The target is a T9SS type A sorting domain-containing protein from the FCB group.

Target sequence: MESYAGLTENDLSKITTVPNPFVVSSRFEVGAYGLEKTIQFHFLPPKCTIRIFNISGDLIQTIEHTNETSIDTWNLQSYNGQEVAFGVYFYHVDAQGIGEHIGKMAIIK

Starting antibody Fv, with heavy (HC) and light (LC) chains each numbered sequentially: VH: EVKLVESGGGLVQPGGSLSLSCAASGFKFKLLSMTWVRQPPGKALEWLALIVPIENELTTEYSASVKGRFTISRDNSQSILYLQMNALRAEDSATYYCTRLPFSFDAKDYWGQGTTLTVSS VL: DIQMTQSPASLSVSVGETVTITCRATKNYEPFLAWYQQKQGRSPQLLVYAASKLADGVPSRFSGSGSGTQFSLRINSLQSEDFGNYYCQHHNLFTATFGGGTKLEIK

Predicted structure:
Amino acid sequence: MESYAGLTENDLSKITTVPNPFVVSSRFEVGAYGLEKTIQFHFLPPKCTIRIFNISGDLIQTIEHTNETSIDTWNLQSYNGQEVAFGVYFYHVDAQGIGEHIGKMAIIK
Amino acid sequence: EVKLVESGGGLVQPGGSLSLSCAASGFKFKLLSMTWVRQPPGKALEWLALIVPIENELTTEYSASVKGRFTISRDNSQSILYLQMNALRAEDSATYYCTRLPFSFDAKDYWGQGTTLTVSS
Amino acid sequence: DIQMTQSPASLSVSVGETVTITCRATKNYEPFLAWYQQKQGRSPQLLVYAASKLADGVPSRFSGSGSGTQFSLRINSLQSEDFGNYYCQHHNLFTATFGGGTKLEIK
């Protein structure tokens, strides 16, 4: 009986973010010559939707992951292109036919 | 088969307390956000409380109408959702449902049959 | 708390007609908007999730649409089994607020 959606061989609980916390420094703002201001999601299912929320539950950004890899990135910008504030953020991974995962990450100075 | 069964409703005097439970089966209960919803007779559905698994922790949130009086909790080993209700008032009289939030991973959403609470003197 | 305004509160229509029910939110909740049908004496049933996707087993005469703060449920060619109450719901990680409901009666 296969009545429960999301029962698969994939284990969404392995999904994680790197770095966490993300530490903002002047070196990360060098651009093309230095480190990128990004957070990586690892162990993603081949297709999923990643949604990022602030602590108030406001939607900050949506990432449609469709490239069939296990990694995608967030450039620390809102859907309006504004850099996000320091703080705690939550992310929701929604993988149709597989399941979901909710994690947290921090952006600090 | 996904199944949600609420129990624990009954008749309570104003100011009293009651604990509701919801037995879940047929899905990976511990992975899902769960919620309590109520419906007074002849009235609209009202969301009450939400419990969200975030990594290894559970986060709870409440509607303003019940915050401070109601407590949502869960036992993942037994797949049971709870609602502890204190300081009950006449306006808390309703049918109480447990359910899960309808995200895209499952195109179905399941509701229990509900359990009825009546608060009267 | 976040507010959902659902209209109309009630509607009396004939079989075969097309109806539209609307839901307005105080914040942008796309795509976390769902629609439910509830027949008298029954638990609610999911019709639409993510604003526009039909739940399994829901007839194609139902459709959801909308973005930002305004959303609609459309029922084409109304059937006698479609009468009952309809609710919109927004949700995110921390809230799950319902609209006030629409009672759909067969004329």

All structures here are computed, so every effect on binding is a prediction rather than a measurement.

## Round 1: HC 103

The edit is HC Phe103→Lys, in CDR-H3, where the ring rests against target His92 and Glu100. Checked in silico, it looks like a wash, and the starting design stays the running best. Lysine forms a salt bridge with Glu100 but leaves His92, while neighboring HC Ser104 and Phe105 lose backbone hydrogen bonds to the target. Gains and losses probably cancel.

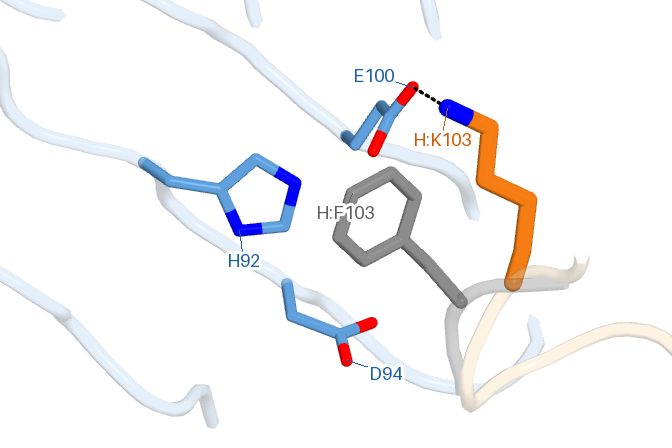
HC Phe103→Lys near target His92, Asp94 and Glu100, with the old side chain gray, the new one orange and target residues blue. Dashes in these pictures mark polar contacts in a single prediction; the text goes by what most predictions agree on, which may be fewer bonds.

## Round 2: HC 54

HC Ile54→Gln changes a CDR-H2 residue that packs against target Phe90, Ile102 and Gly103. For this variant, predicted affinity falls relative to the running best. Glutamine hydrogen-bonds to target His101 and the Ile102 backbone, but the packing disappears and HC Glu55 loses its hold on target Ile102 through Lys104. A polar amide seems a poor substitute on this hydrophobic patch.

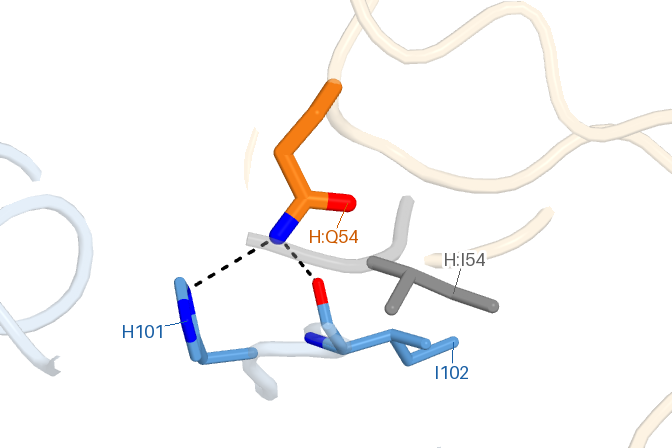
HC Ile54→Gln near target His101 and Ile102, with the old binder laid onto the new pose.

## Round 3: LC 93

LC Leu93→Val shortens a CDR-L3 side chain that touches target Phe53, Phe90, His92 and Ile102. The predicted effect is weaker binding, so the edit is dropped. Valine keeps Phe53 and Ile102 but no longer reaches Phe90 or His92, suggesting that the site needs leucine's length as well as its hydrophobicity.

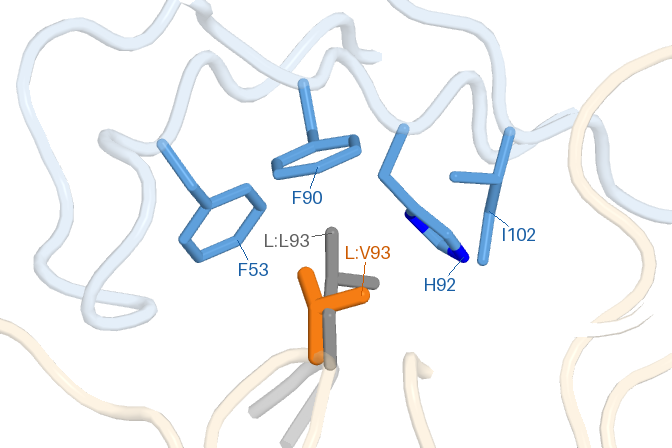
LC Leu93→Val near target Phe53, Phe90, His92 and Ile102.

## Round 4: LC 30

LC Glu30→His replaces a CDR-L1 residue that only grazes target Leu59. In silico this looks like an upgrade, and it becomes the running best. Histidine packs against Leu59, probably because a largely neutral ring suits a hydrophobic neighbor better than a carboxylate does.

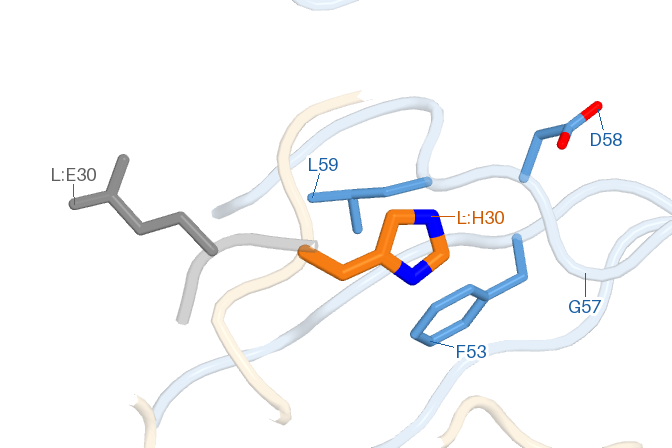
LC Glu30→His near target Phe53, Gly57, Asp58 and Leu59.

## Round 5: HC 103

HC Phe103→Trp enlarges the ring that lies on target His92 and Glu100. Predicted affinity stays level with the running best, and phenylalanine remains. Tryptophan keeps His92 and trades Glu100 for target Arg51 and Phe53. As with lysine, this position seems able to exchange partners at little net cost.

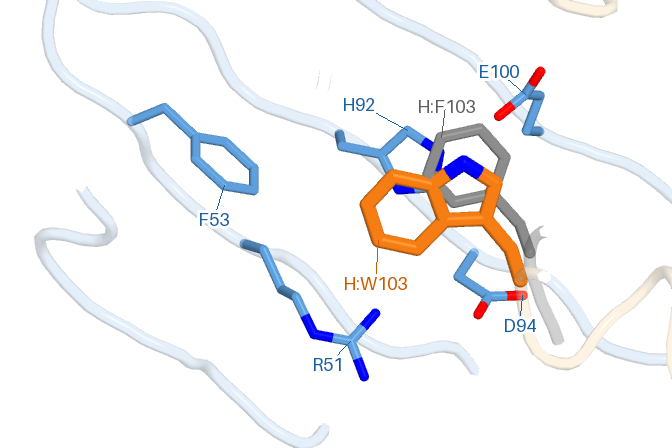
HC Phe103→Trp near target Arg51, Phe53, His92, Asp94 and Glu100.

## Round 6: HC 29

HC Phe29→Lys alters a CDR-H1 residue with no consistent target contact. The expected effect is stronger binding, and the edit is carried forward. Lysine only brushes target Glu9, Ile98 and Gly99, but the HC Lys30 backbone now hydrogen-bonds to Glu9 and HC Leu32 packs against target Ile102. The benefit may come from how the loop settles, since lysine forms no salt bridge.

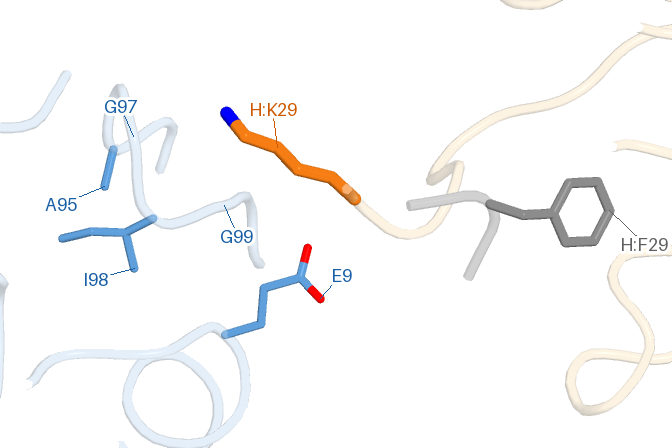
HC Phe29→Lys near target Glu9, Ile98 and Gly99, with the old binder laid onto the new pose.

## Round 7: HC 29, 54, 55 and 105

This round combines HC Lys29→Phe, Ile54→Lys, Glu55→Gly and Phe105→Leu. Lys29 and Phe105 touch the target lightly in this model, Ile54 covers the target Phe90 patch, and Glu55 binds along target Ile102 through Lys104. Checked in silico, the set looks like a large downgrade and is discarded.

The pose shifts, HC positions 29, 54 and 55 are left without steady contact, and HC Leu105 only skims target Asp94. Losing the CDR-H2 anchor is a plausible cause, though the edits cannot be separated.

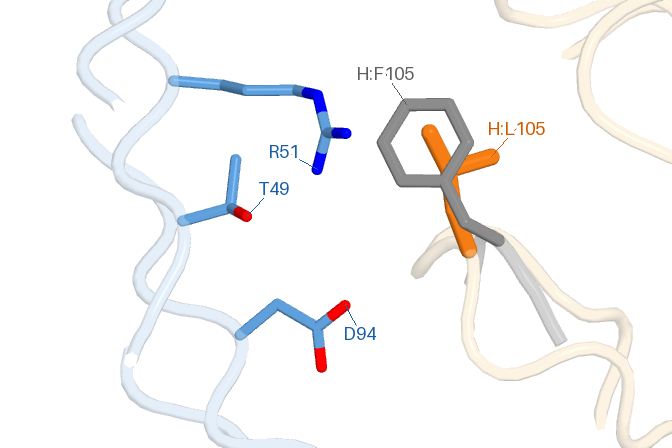
HC Phe105→Leu near target Thr49, Arg51 and Asp94.

## Round 8: HC 53

HC Pro53→Gln changes a CDR-H2 residue in glancing contact with target Ile102. For this variant, predicted affinity rises, making it the running best. Glutamine's own contact is just as faint and does not explain the gain. HC Leu32 adds packing on target His101, so removing the rigid proline may let nearby loops adjust.

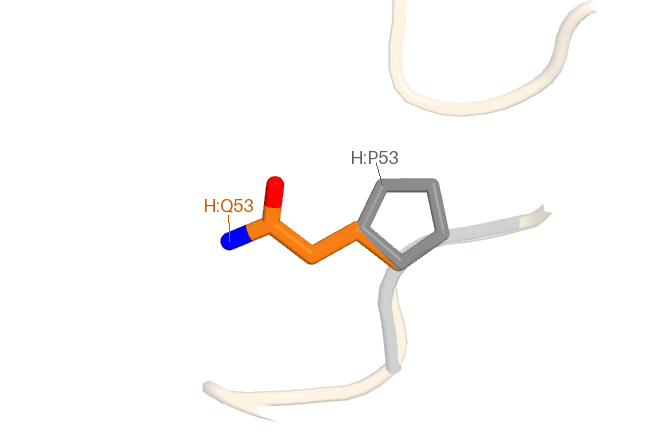
HC Pro53→Gln, with no target residue close enough to be drawn.

## Round 9: HC 31, 32, 55 and 103

The edits are HC Leu31→Ile, Leu32→Tyr, Glu55→Lys and Phe103→Tyr. Leu31 has no steady partner, Leu32 lies along target Glu100 through Ile102, Glu55 binds target Ile102 through Lys104, and Phe103 touches target His92. The computed effect is weaker binding, and the set is not kept.

Both tyrosines preserve the old contacts, and HC Ile31 stays clear. HC Lys55 keeps the backbone bond to Ile102 but loses Gly103 and Lys104. Placing a positive charge near Lys104 may hurt, although that edit is not tested alone.

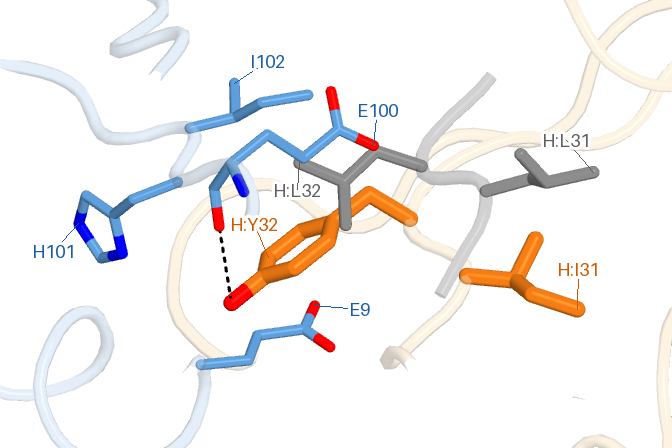
HC Leu32→Tyr and Leu31→Ile near target Glu9, Glu100, His101 and Ile102.

## Round 10: LC 94

LC Phe94→Gln replaces a CDR-L3 ring that sits against target Ser56, Gly57 and Phe90. In silico it looks like a major downgrade, so phenylalanine stays. Glutamine hydrogen-bonds to the backbone of target Ile55 and Gly57 but gives up Phe90. As in round 2, new polar bonds apparently cannot repay lost hydrophobic packing.

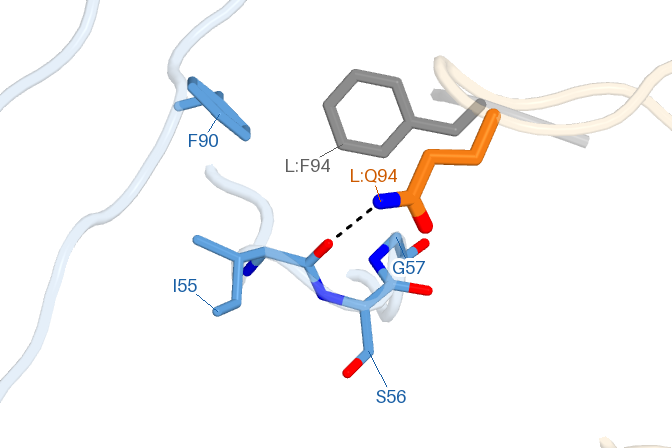
LC Phe94→Gln near target Ile55, Ser56, Gly57 and Phe90.

## Round 11: HC 29

HC Lys29→Tyr changes a residue that now rests on target Gly99. Predicted affinity holds level with the running best, which keeps lysine. Tyrosine packs against target Glu9, Ile98 and Gly99. Positive charge therefore seems unnecessary here; lysine and tyrosine both offer a polar tip and reach the target, unlike the original phenylalanine.

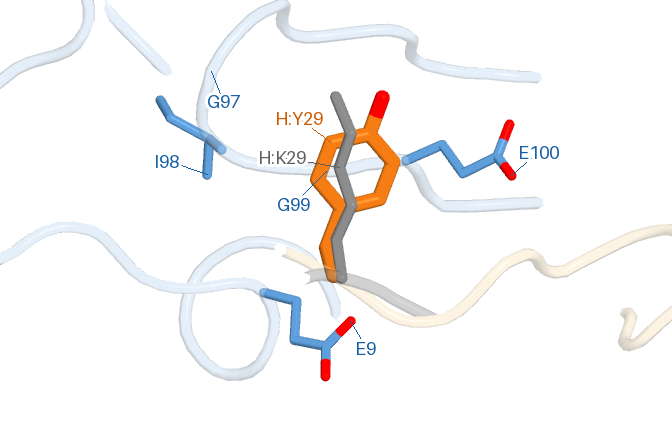
HC Lys29→Tyr near target Glu9 and Gly97 through Glu100.

## Round 12: HC 31 and 103, LC 28 and 32

HC Leu31→Tyr and Phe103→Tyr come together with LC Asn28→Glu and Phe32→Leu. HC Leu31 and LC Asn28 have no steady contacts, HC Phe103 touches target His92, and LC Phe32 lies on target Arg51 and Phe53. The predicted effect is stronger binding, and all four edits enter the running best.

HC Tyr103 spans Arg51, His92 and target Asp94, while LC Leu32 keeps its predecessor's partners. HC Tyr31 grazes target Glu100, and LC Glu28 stays clear. The broader reach of Tyr103 may help, but the same edit appears in round 9 and cannot take the credit alone.

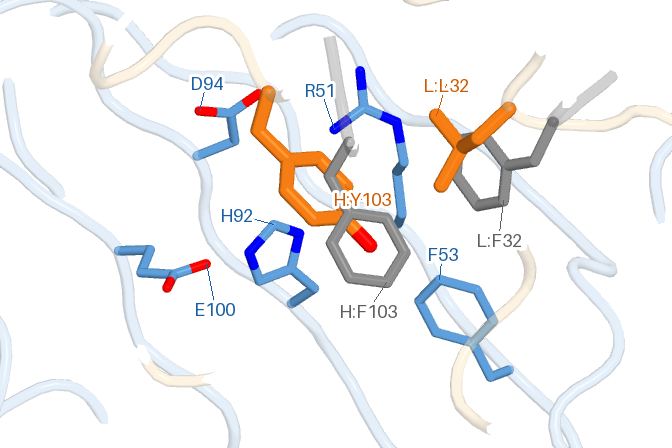
HC Phe103→Tyr and LC Phe32→Leu near target Arg51, Phe53, His92, Asp94 and Glu100.

## Round 13: HC 32 and 103, LC 29 and 32

The edits are HC Leu32→Pro and Tyr103→Leu, plus LC Tyr29→Phe and Leu32→Glu. HC Leu32 packs along target Glu100 through Ile102 and makes a backbone hydrogen bond to Glu100. HC Tyr103 and LC Leu32 hold the contacts just described, and LC Tyr29 has no steady partner. Checked in silico, the set looks like a downgrade and is dropped.

The pose shifts. Proline, which has no backbone NH, loses the Glu100 bond as well as target His101. HC Leu103 scarcely reaches target His92, and LC Glu32 leaves target Arg51 and Phe53 for Leu59. Any of these losses could contribute.

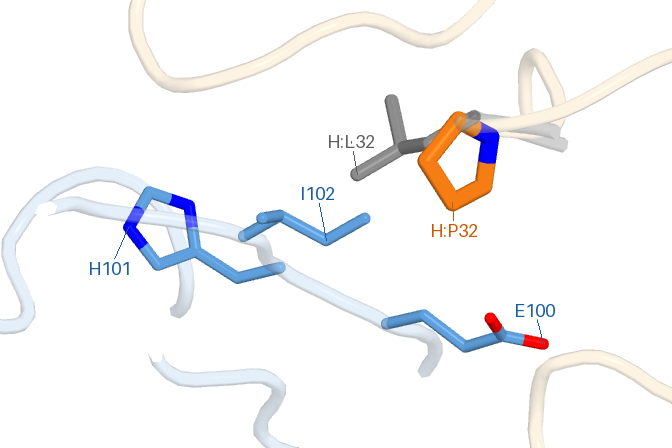
HC Leu32→Pro near target Glu100, His101 and Ile102.

## Round 14: LC 32

LC Leu32→Phe restores the original residue where leucine touches target Arg51 and Phe53. For this variant, predicted affinity falls, so leucine stays. Phenylalanine has the same partners, but HC Tyr103 loses Arg51 and target Asp94. The smaller leucine may leave room for that tyrosine, and this reversal supports its share in the round 12 gain.

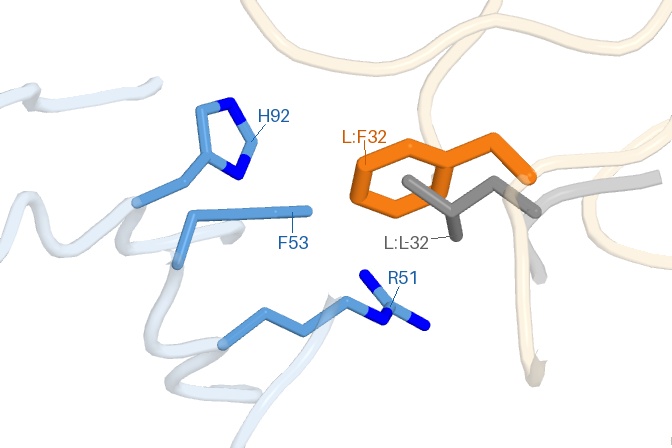
LC Leu32→Phe near target Arg51, Phe53 and His92.

## Round 15: HC 32 and 104, LC 30 and 32

This round pairs HC Leu32→Asn and Ser104→His with LC His30→Pro and Leu32→Asp. HC Leu32 lines target Glu100 through Ile102, and HC Ser104 hydrogen-bonds to target Asp94. LC His30 now rests on target Tyr79, and LC Leu32 on target Arg51 and Phe53. The expected effect is much weaker binding, and none of the edits is kept.

HC Asn32 loses target His101, HC His104 turns its side chain to target Gln96, and LC Pro30 leaves Tyr79. LC Asp32 forms a salt bridge with Arg51 but abandons Phe53. The combined loss of packing probably outweighs the new polar contacts.

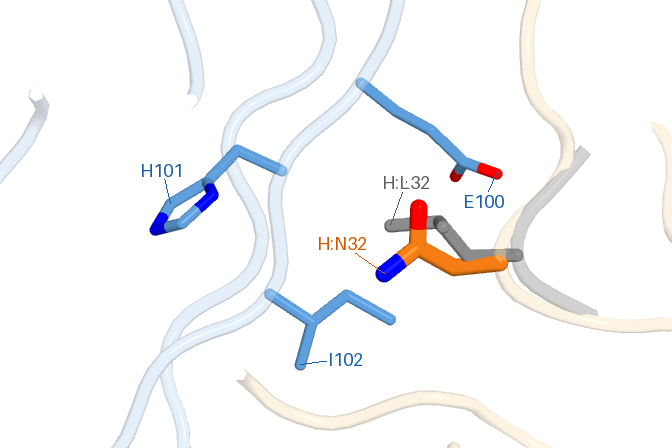
HC Leu32→Asn near target Glu100, His101 and Ile102.

## Round 16: HC 33

HC Ser33→Thr adds a methyl group to a residue that just brushes target Glu100 and Ile102. In silico it looks like a wash, and serine remains. Threonine's contacts are equally faint, so the methyl seems to find little to pack against.

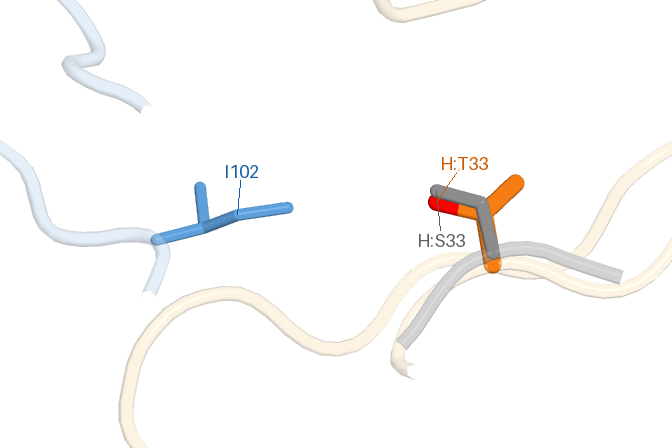
HC Ser33→Thr near target Ile102.

## Round 17: LC 94

LC Phe94→Trp enlarges the ring against target Ser56, Gly57 and Phe90. Predicted affinity stays level, leaving the running best unchanged. Tryptophan keeps these contacts and hydrogen-bonds to the target Ile55 backbone, while the salt bridge from HC Glu57 to target Lys104 lapses. Together with round 10, this suggests that covering Phe90 matters more than adding a hydrogen bond.

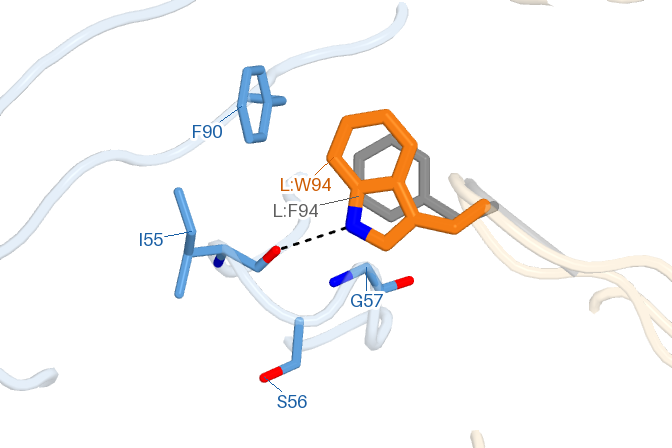
LC Phe94→Trp near target Ile55, Ser56, Gly57 and Phe90.

## The final design

The overall best is the round 12 design, predicted to bind far better than the start, with a confidently modeled interface. It carries HC Phe29→Lys, Leu31→Tyr, Pro53→Gln and Phe103→Tyr, plus LC Asn28→Glu, Glu30→His and Phe32→Leu.

Final sequence: VH: EVKLVESGGGLVQPGGSLSLSCAASGFKKKYLSMTWVRQPPGKALEWLALIVQIENELTTEYSASVKGRFTISRDNSQSILYLQMNALRAEDSATYYCTRLPYSFDAKDYWGQGTTLTVSS VL: DIQMTQSPASLSVSVGETVTITCRATKEYHPLLAWYQQKQGRSPQLLVYAASKLADGVPSRFSGSGSGTQFSLRINSLQSEDFGNYYCQHHNLFTATFGGGTKLEIK

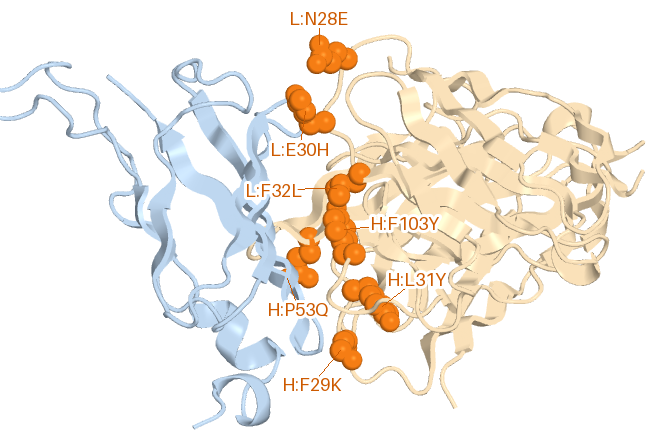
The whole final complex, with the target pale blue, the binder pale orange and side chains that differ from the start as orange spheres.

## What the predictions favor

The predictions favor hydrophobic cover over target Phe53, Phe90 and Ile102: isoleucine at HC 54, leucine at LC 93 and an aromatic ring at LC 94. Beside this patch, leucine is preferred to phenylalanine at LC 32 when HC 103 is tyrosine. Histidine at LC 30, glutamine at HC 53 and lysine or tyrosine at HC 29 also improve predicted binding.

The best model holds the target strand from Glu100 to Lys104 through HC Leu32, Glu55 and Glu57, and target Asp94 through hydrogen bonds from HC Ser104 and Phe105. The predictions argue against shortening LC Leu93 or trading packing on Phe90 for polar bonds. Acidic residues at LC 32 and replacements for HC Leu32 or Glu55 also look unfavorable, though these are only tested alongside other edits.